# Fitting an antibody to a bacterial Na/Pi-cotransporter II-like protein

This site on a bacterial Na/Pi-cotransporter II-like protein mixes hydrophobic side chains with glutamines, charged residues and exposed backbone. A binder has to cover the greasy parts while compensating polar groups for the water they lose. Every structure and binding outcome here comes from computation rather than measurement.

Target sequence: MVKKVLMCMIKMIDILESRQNLPAAGEVLYSSIKEAIQKNDKLSIDMEGVTSLPSILLNVSIGRIIDEDGVNTLKQYVSFVNITQQQAMRLRDYLNRYEQA

Starting antibody Fv: VH: EVQLVQSGAEVKKPGASVKVSCKASGYTFTDVSMHWVRQAPGQGLEWIGYIYPYDGETTYARKFQGRVTMTADTSTSTVYMELSSLRSEDTAVYYCARTSDNSFARLAYWGQGTLVTVSS VL: DVQVTQSPSSLSASVGDRVTITCRSSQSLSGGSFLSYLSWYLHKPGKAPQLLIYETNKRASGVPDRFSGSGSGTDFTLTISSLQPEDFATYYCQQSTIDYTTFGQGTKVEIK

Predicted starting complex, target first:
Amino acid sequence: MVKKVLMCMIKMIDILESRQNLPAAGEVLYSSIKEAIQKNDKLSIDMEGVTSLPSILLNVSIGRIIDEDGVNTLKQYVSFVNITQQQAMRLRDYLNRYEQA
Amino acid sequence: EVQLVQSGAEVKKPGASVKVSCKASGYTFTDVSMHWVRQAPGQGLEWIGYIYPYDGETTYARKFQGRVTMTADTSTSTVYMELSSLRSEDTAVYYCARTSDNSFARLAYWGQGTLVTVSS
Amino acid sequence: DVQVTQSPSSLSASVGDRVTITCRSSQSLSGGSFLSYLSWYLHKPGKAPQLLIYETNKRASGVPDRFSGSGSGTDFTLTISSLQPEDFATYYCQQSTIDYTTFGQGTKVEIK
């Protein structure tokens, strides 16, 4: 019997608009990813409407997940939808710099 | 309406180069990448690479490294693909294709194709 | 680089048949395929390829609901529930990341 992985979806723009600052938005994203990992659920992140991905947001969220759980775990549990070329290049570049450090 | 219009068919000799153009209209040219895909007679689709017109970043398939150059002219909304040191096996229909909005991966819009024939 | 291979290379079928085509990737795409996507295309001679399915199971605009995609990990499937005369074509899976794209070798669906 193949165990079903439950899929969850969050909208990045809702997180960014609902918080007063980028570190707080990063904390929400971090907690969402951490919960997905703990529950063995896949998290889908909707990038529609997002104009930028500043380093402070990524450091508080994606960077912490990598530090704590590793890049392979991040890739296993997180997917992106509605991601543009520019957003995808930004994330690739972020991950490349992180892996070099 | 998104339209991709490619330059006409080319006949080349081995060792020459070919430059195929793809003129885009109906969208903001710099927002999405433009890919090149070819199909040789009797063969499947083969990805060549892409260019992101916003900053000119290119990515080429390993097989074509060193022989392909892609450029973009934002003033005319045109992408060029130049393939050098042509061989008979480079005979193919060459397509430009752009991604859909909100994607870097799925090729939703395609040009009509350009036949490049390489023969002695 | 990720390679994708299709099975079968060709098949013969009749109108109304259920057709299943598989695509296997050399590396896992499932479980949060971070910036790695699987799509399906239809290609007829003399015409440009047409996007059918993206992100494993989503139908592109205007694609009939007889086309469906599924899969995870290394194994992906395109299904045509009831083959129509216009569906005789070659089908390609495509794996993409921001750094590279790979097409499968194609599956030719022919009239029996």

Antibody residues are marked HC (heavy chain) or LC (light chain) and numbered sequentially along each chain; unmarked residues belong to the target. Initially, HC Ser33 and HC Tyr50 hydrogen-bond to Gln85, LC Phe34 lies among Leu74, Val78, Phe80 and Leu95, and HC Glu57 and LC Asp99 form salt bridges with Arg92.

## CDR-H3 and the surface around Ile83

What happens with HC Asp101→Pro and HC Ser103→Asn in CDR-H3, plus LC Gly31→Ala in CDR-L1? Predicted affinity increases, and this mutant becomes the best design so far. HC Asn103 makes a backbone hydrogen bond with Ile83, which the serine only grazed, and HC Tyr52 gains a hydrogen bond to Gln86. Proline may help by restricting the loop's shape, but no replacement is tested alone.

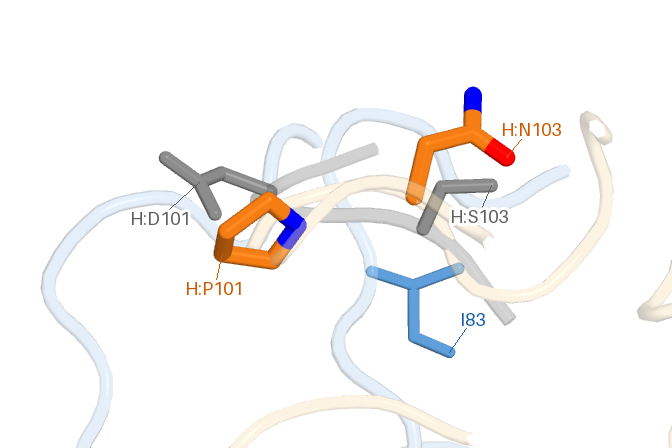
HC Ser103→Asn and HC Asp101→Pro near Ile83, with old side chains gray, new ones orange and the target blue. Here and below, any dashes link polar atoms that lie close in one sampled model; some don't hold up in repeat predictions, and the text doesn't count them.

How does that design respond to LC Ser30→Thr, LC Glu55→Arg and LC Asp99→Lys? Predicted binding is far weaker, and the mutant cannot be reliably placed on the target. LC Glu55 had rested against Val81, and LC Asp99 had paired with Arg92. A lysine facing that arginine plausibly turns attraction into repulsion.

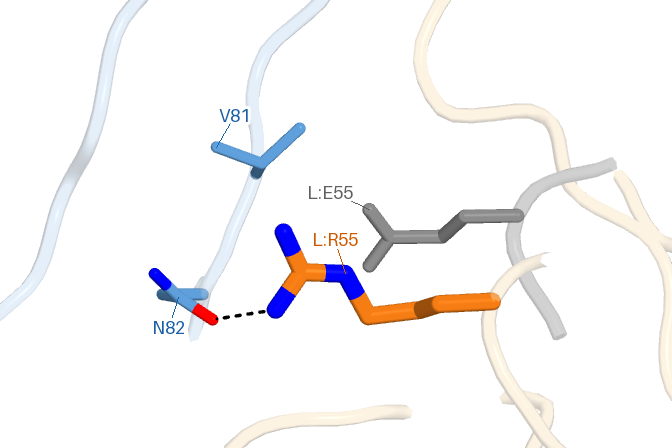
LC Glu55→Arg beside Val81 and Asn82.

What about HC Tyr52→Phe, HC Asn102→Phe and LC Phe34→Ser? This is a much poorer predicted binder, with no dependable bound arrangement. HC Tyr52 had hydrogen-bonded to Gln86, and phenylalanine lacks its hydroxyl. Serine is also probably too small and polar for the hydrophobic patch around Phe80 that LC Phe34 covered.

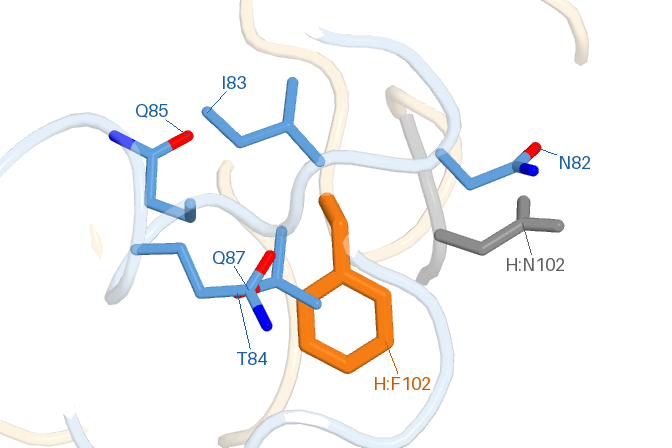
HC Asn102→Phe, overlaid on the earlier design's pose, near Asn82, Ile83 and Thr84.

Where do HC Ser33→Arg, HC Tyr52→Ser and LC Ile98→Leu lead? The modelled interface deteriorates sharply. HC Arg33 still hydrogen-bonds to Gln85, and LC Leu98 keeps the isoleucine's partners, but HC Ser52 gives up the ring's contacts with Gln85, Gln86 and Met89. Hydrogen bonds also vanish from HC Tyr50 to Gln85 and from HC Asn102 and HC Asn103 to Ile83, suggesting that the changes in bulk unsettle neighbouring loops.

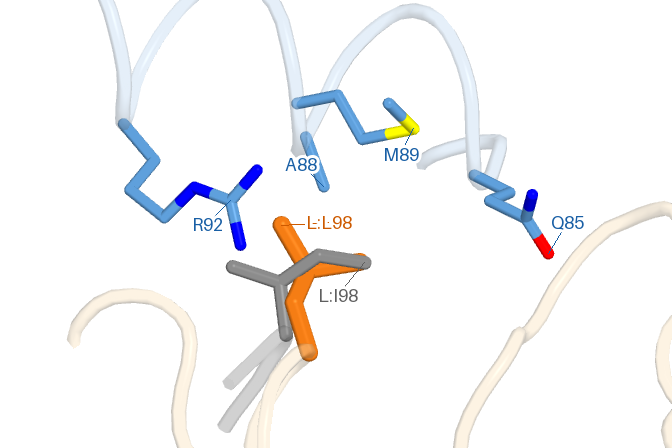
LC Ile98→Leu among Gln85, Ala88, Met89 and Arg92.

## The aromatic residues facing Phe80 and Gln85

What follows from HC Phe104→Val, LC Phe34→Leu and LC Leu35→Trp? Predicted affinity decreases greatly. HC Val104 still meets Ile83, Gln85 and Ala88, but without the backbone bond to Ile83. LC Leu34 touches only Phe80 and Leu91 and loses the backbone bond to Val78, while LC Trp35 meets Lys75 and Leu95 instead of Leu91. CDR-L1 appears to sit differently when its large ring moves along by a position.

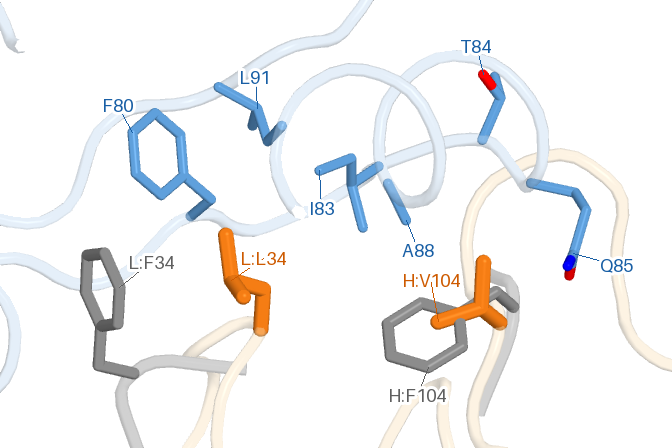
LC Phe34→Leu and HC Phe104→Val near Phe80, Ile83 and Leu91, with the old binder overlaid on the new pose.

How do HC Tyr52→His, HC Asn103→Asp and LC Tyr37→Trp fare? Predicted binding weakens greatly, and the new contacts are too uncertain to describe. The tyrosines had hydrogen-bonded to Gln86 and the Phe80 backbone, respectively. Their replacements are still aromatic but put polar atoms elsewhere, which may spoil that geometry.

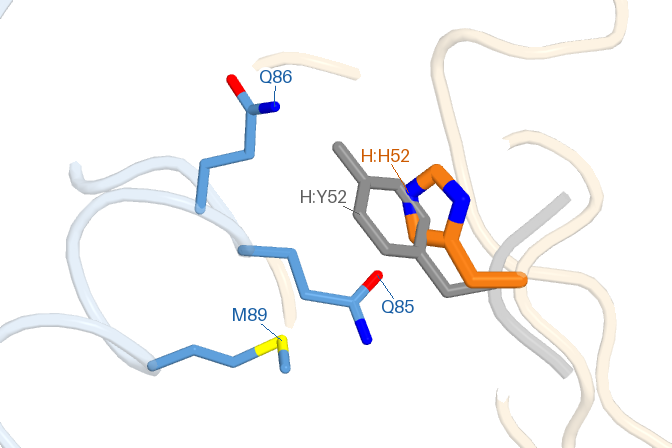
HC Tyr52→His beside Gln85, Gln86 and Met89.

And if the replacements are HC Pro101→Tyr, HC Asn103→Ser and LC Phe34→Leu? The result is a far poorer predicted binder whose position is unresolved. CDR-H3 loses the residues that arrived with the backbone bond from HC position 103 to Ile83, and CDR-L1 loses its ring against Phe80. Either loss could contribute.

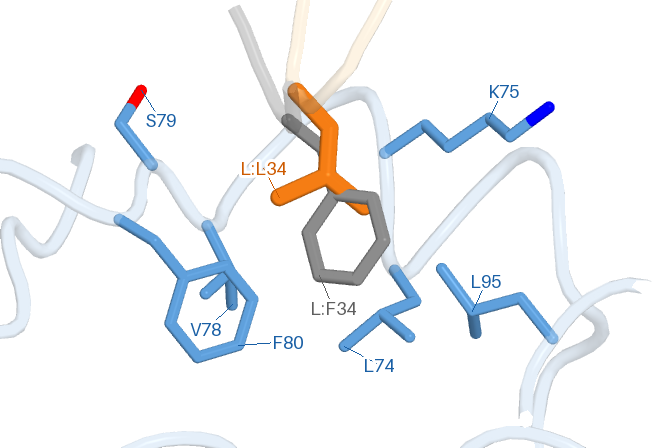
LC Phe34→Leu near Leu74, Val78, Phe80 and Leu95.

## The Glu48 loop and the Met89 helix

What comes of HC Glu57→Tyr in CDR-H2 with HC Asn102→Arg in CDR-H3? The modelled interface improves, and both replacements are carried forward. HC Arg102 keeps the asparagine's backbone bond with Ile83, adds a salt bridge to Glu48, and hydrogen-bonds to the backbone of Met47, Val50 and Asn82. Arginine's long reach and charged, donor-rich tip seem well suited to these loops.

HC Tyr57 stays against Met89 but gives up the salt bridge to Arg92, and HC Asn103 and HC Phe104 lose their backbone bonds to Ile83. The gains apparently outweigh these losses, although the credit belongs to the pair.

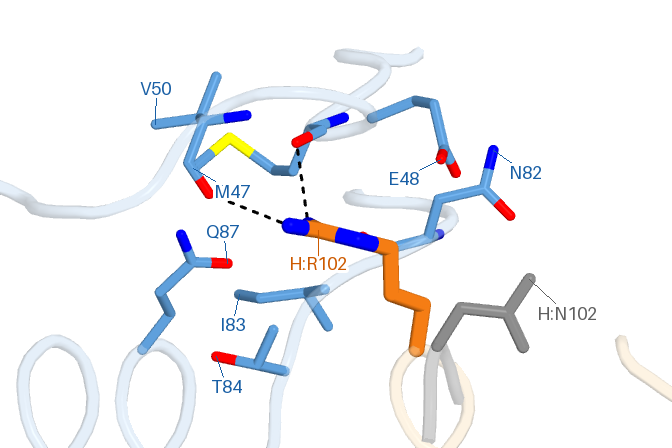
HC Asn102→Arg with Met47, Glu48, Val50 and Asn82.

What do HC Gly56→Asp and LC Ile98→Leu do to this design? Predicted affinity is about the same, so neither is kept. In CDR-L3, the leucine adds Ala88 to the isoleucine's contacts with Gln85, Met89 and Arg92, while HC position 56 has no lasting contact in either form. An extra contact need not make a better design.

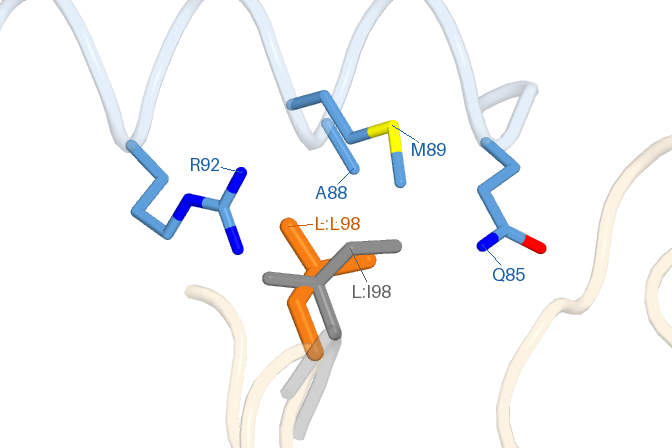
LC Ile98→Leu alongside Gln85, Ala88, Met89 and Arg92.

How about HC Met34→Ile in CDR-H1 and LC Ser30→Thr in CDR-L1? Predicted binding is essentially unchanged, and the best design so far stays. Neither original residue steadily engages the target, and the new threonine only brushes Lys42.

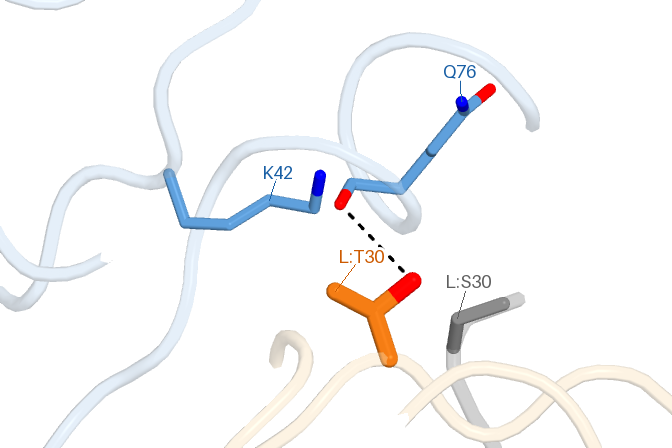
LC Ser30→Thr near Lys42 and Gln76.

What is the effect of HC Ser33→His, HC Tyr50→Trp and HC Arg102→Leu? Predicted affinity decreases steeply, leaving no trustworthy model of the complex. Leucine cannot reproduce the arginine's salt bridge to Glu48 or its side-chain hydrogen bonds. The other replacements enlarge residues that hydrogen-bonded to Gln85 and may crowd it.

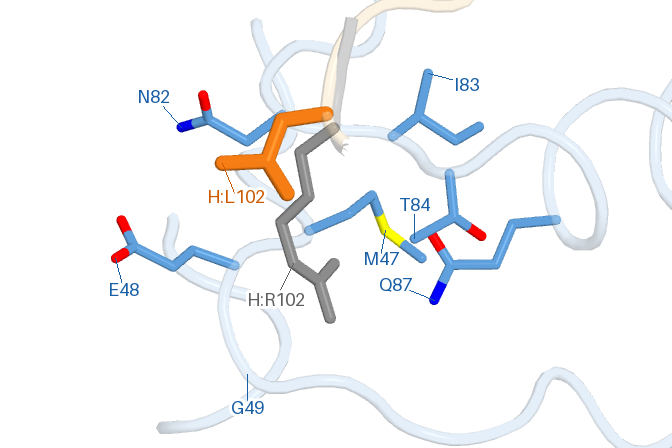
HC Arg102→Leu near Met47, Glu48 and Asn82.

What results from HC Tyr54→Leu, HC Pro101→Asn and LC Asp99→Tyr? The mutant is a much poorer predicted binder, and its placement is uncertain. It removes a ring that lay against Gln86, a proline that may shape CDR-H3, and the charge paired with Arg92. With HC Glu57 already gone, Arg92 is probably left without an acidic partner.

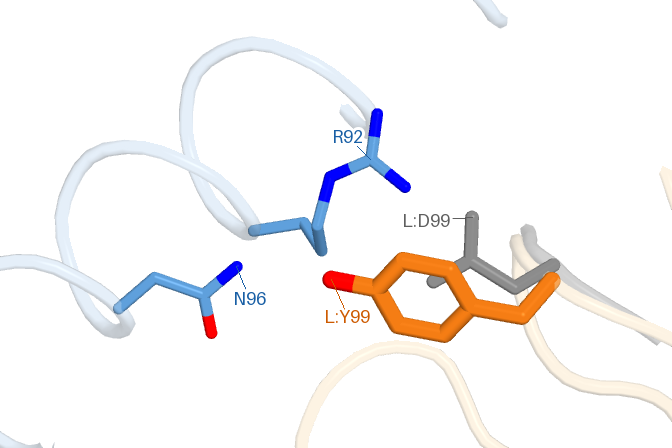
LC Asp99→Tyr, overlaid on the earlier design's pose, beside Arg92 and Asn96.

## CDR-L3 and the rim of the interface

Where do LC Ser36→Asn, LC Ser96→Lys and LC Thr101→Ser take the design? Predicted affinity holds roughly level, and they are not adopted. None of these positions steadily touches the target before or after. Elsewhere, HC Phe104 regains its backbone bond with Ile83 while HC Arg102 loses its bond to Met47, shifts that may offset each other.

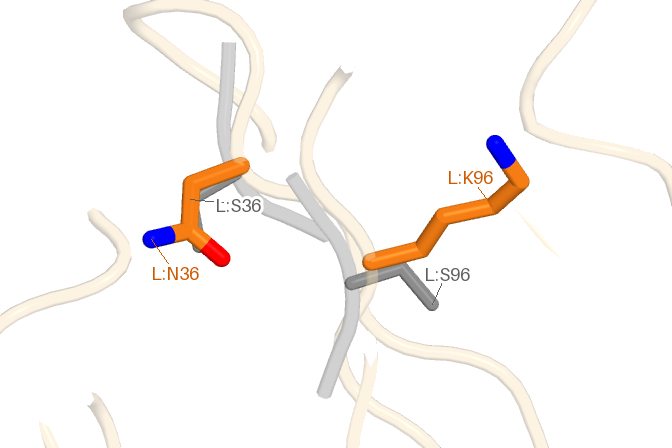
LC Ser36→Asn and LC Ser96→Lys, with no target residue near enough to draw.

What happens with HC Asp55→Asn, HC Arg106→Lys and LC Ile98→Leu? Predicted binding is stronger, making this the best design so far. LC Leu98 again adds Ala88, HC Asn55 now skims Met89, and HC Lys106, like the arginine, makes no steady contact. LC Leu35 gains Phe80 and Ile83, while HC Tyr52 loses its hydrogen bond to Gln86. The same leucine brought no gain alongside HC Gly56→Asp, so the contacts do not fully explain this result.

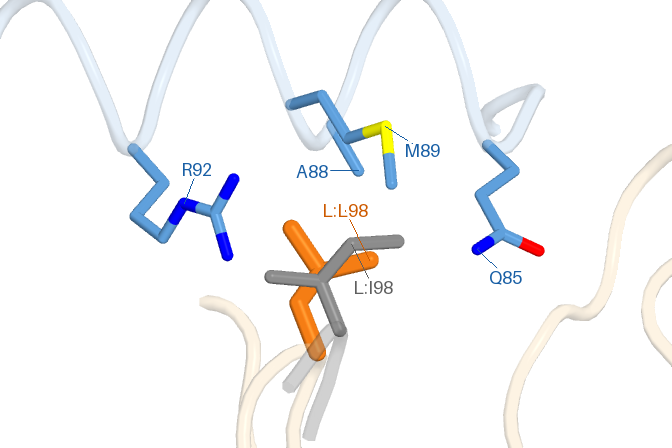
LC Ile98→Leu facing Gln85, Ala88, Met89 and Arg92.

## The stretch from Val78 to Ala88

How does this design take LC Phe34→Leu with LC Glu55→Ala? The modelled interface deteriorates greatly. LC Leu34 keeps most of the ring's contacts but loses Leu91 and a hydrogen bond to Ser79. In CDR-L2, LC Ala55 no longer reaches Val81. HC Phe104 also loses Ile83 and LC Leu35 loses Phe80, so the smaller side chains may loosen the surrounding fit.

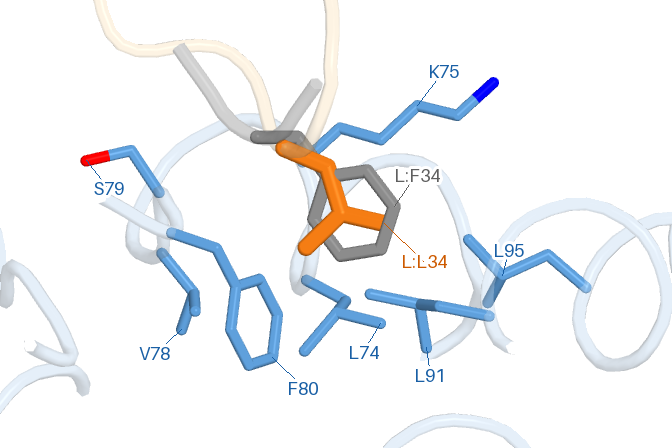
LC Phe34→Leu among Val78, Ser79, Phe80 and Leu91.

What about HC Tyr54→Trp with HC Phe104→Ser? Predicted binding is much weaker, with no reliable bound structure. HC Tyr54 had hydrogen-bonded to Gln86, and HC Phe104 had covered Ile83, Gln85 and Ala88. Serine probably leaves that surface bare, while tryptophan lacks the tyrosine's hydroxyl.

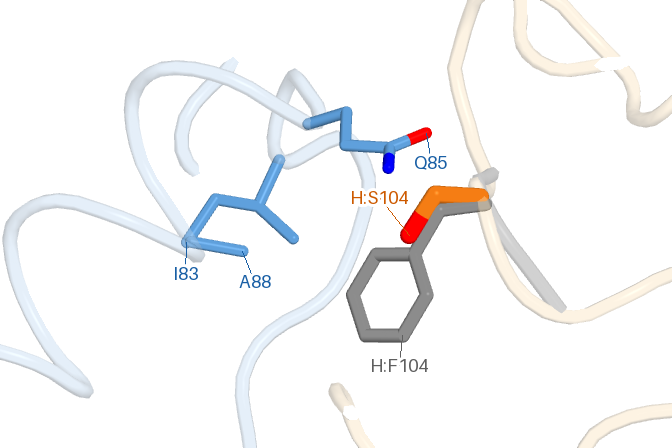
HC Phe104→Ser, overlaid on the earlier design's pose, near Ile83, Gln85 and Ala88.

What do HC Phe104→Met and LC Tyr37→Gln bring? Predicted affinity decreases sharply. The methionine retains Gln85 and Ala88 but loses Ile83, and the glutamine fails to keep the tyrosine's hydrogen bond to the Phe80 backbone. LC Phe34 also lets go of Leu74 and Val78, suggesting that these aromatic residues support one another. A restored bond from HC Tyr52 to Gln86 does not compensate.

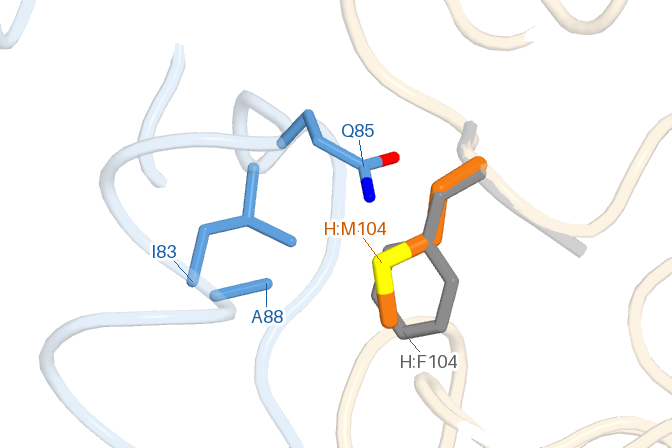
HC Phe104→Met beside Ile83, Gln85 and Ala88.

## The interface as a whole

The best design overall carries HC Asp55→Asn, HC Glu57→Tyr, HC Asp101→Pro, HC Asn102→Arg, HC Ser103→Asn, HC Arg106→Lys, LC Gly31→Ala and LC Ile98→Leu. It is a far better predicted binder than the starting antibody, and its interface is modelled with confidence.

Final sequence: VH: EVQLVQSGAEVKKPGASVKVSCKASGYTFTDVSMHWVRQAPGQGLEWIGYIYPYNGYTTYARKFQGRVTMTADTSTSTVYMELSSLRSEDTAVYYCARTSPRNFAKLAYWGQGTLVTVSS VL: DVQVTQSPSSLSASVGDRVTITCRSSQSLSAGSFLSYLSWYLHKPGKAPQLLIYETNKRASGVPDRFSGSGSGTDFTLTISSLQPEDFATYYCQQSTLDYTTFGQGTKVEIK

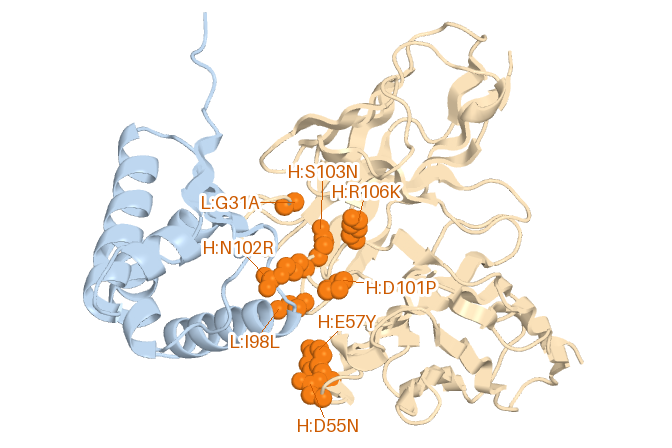
The final complex, with the target pale blue, the antibody pale orange and side chains that differ from the start as orange spheres.

The predictions favor aromatic cover for the target's hydrophobic surface: LC Phe34 around Phe80 and HC Phe104 against Ile83 and Ala88, with an aliphatic side chain at LC position 98 beside Met89. They also favor well-placed hydroxyls, with LC Tyr37 at the Phe80 backbone, HC Ser33 and HC Tyr50 at Gln85, and tyrosines at HC positions 52 and 54 around Gln86. The preferred charges are complementary, HC Arg102 for Glu48 and nearby backbone, and LC Asp99 for Arg92.

The predictions disfavor shrinking the central rings, enlarging the partners of Gln85, or removing those charge pairs. Because every mutant combines replacements, this pattern is better supported than the role of any single residue.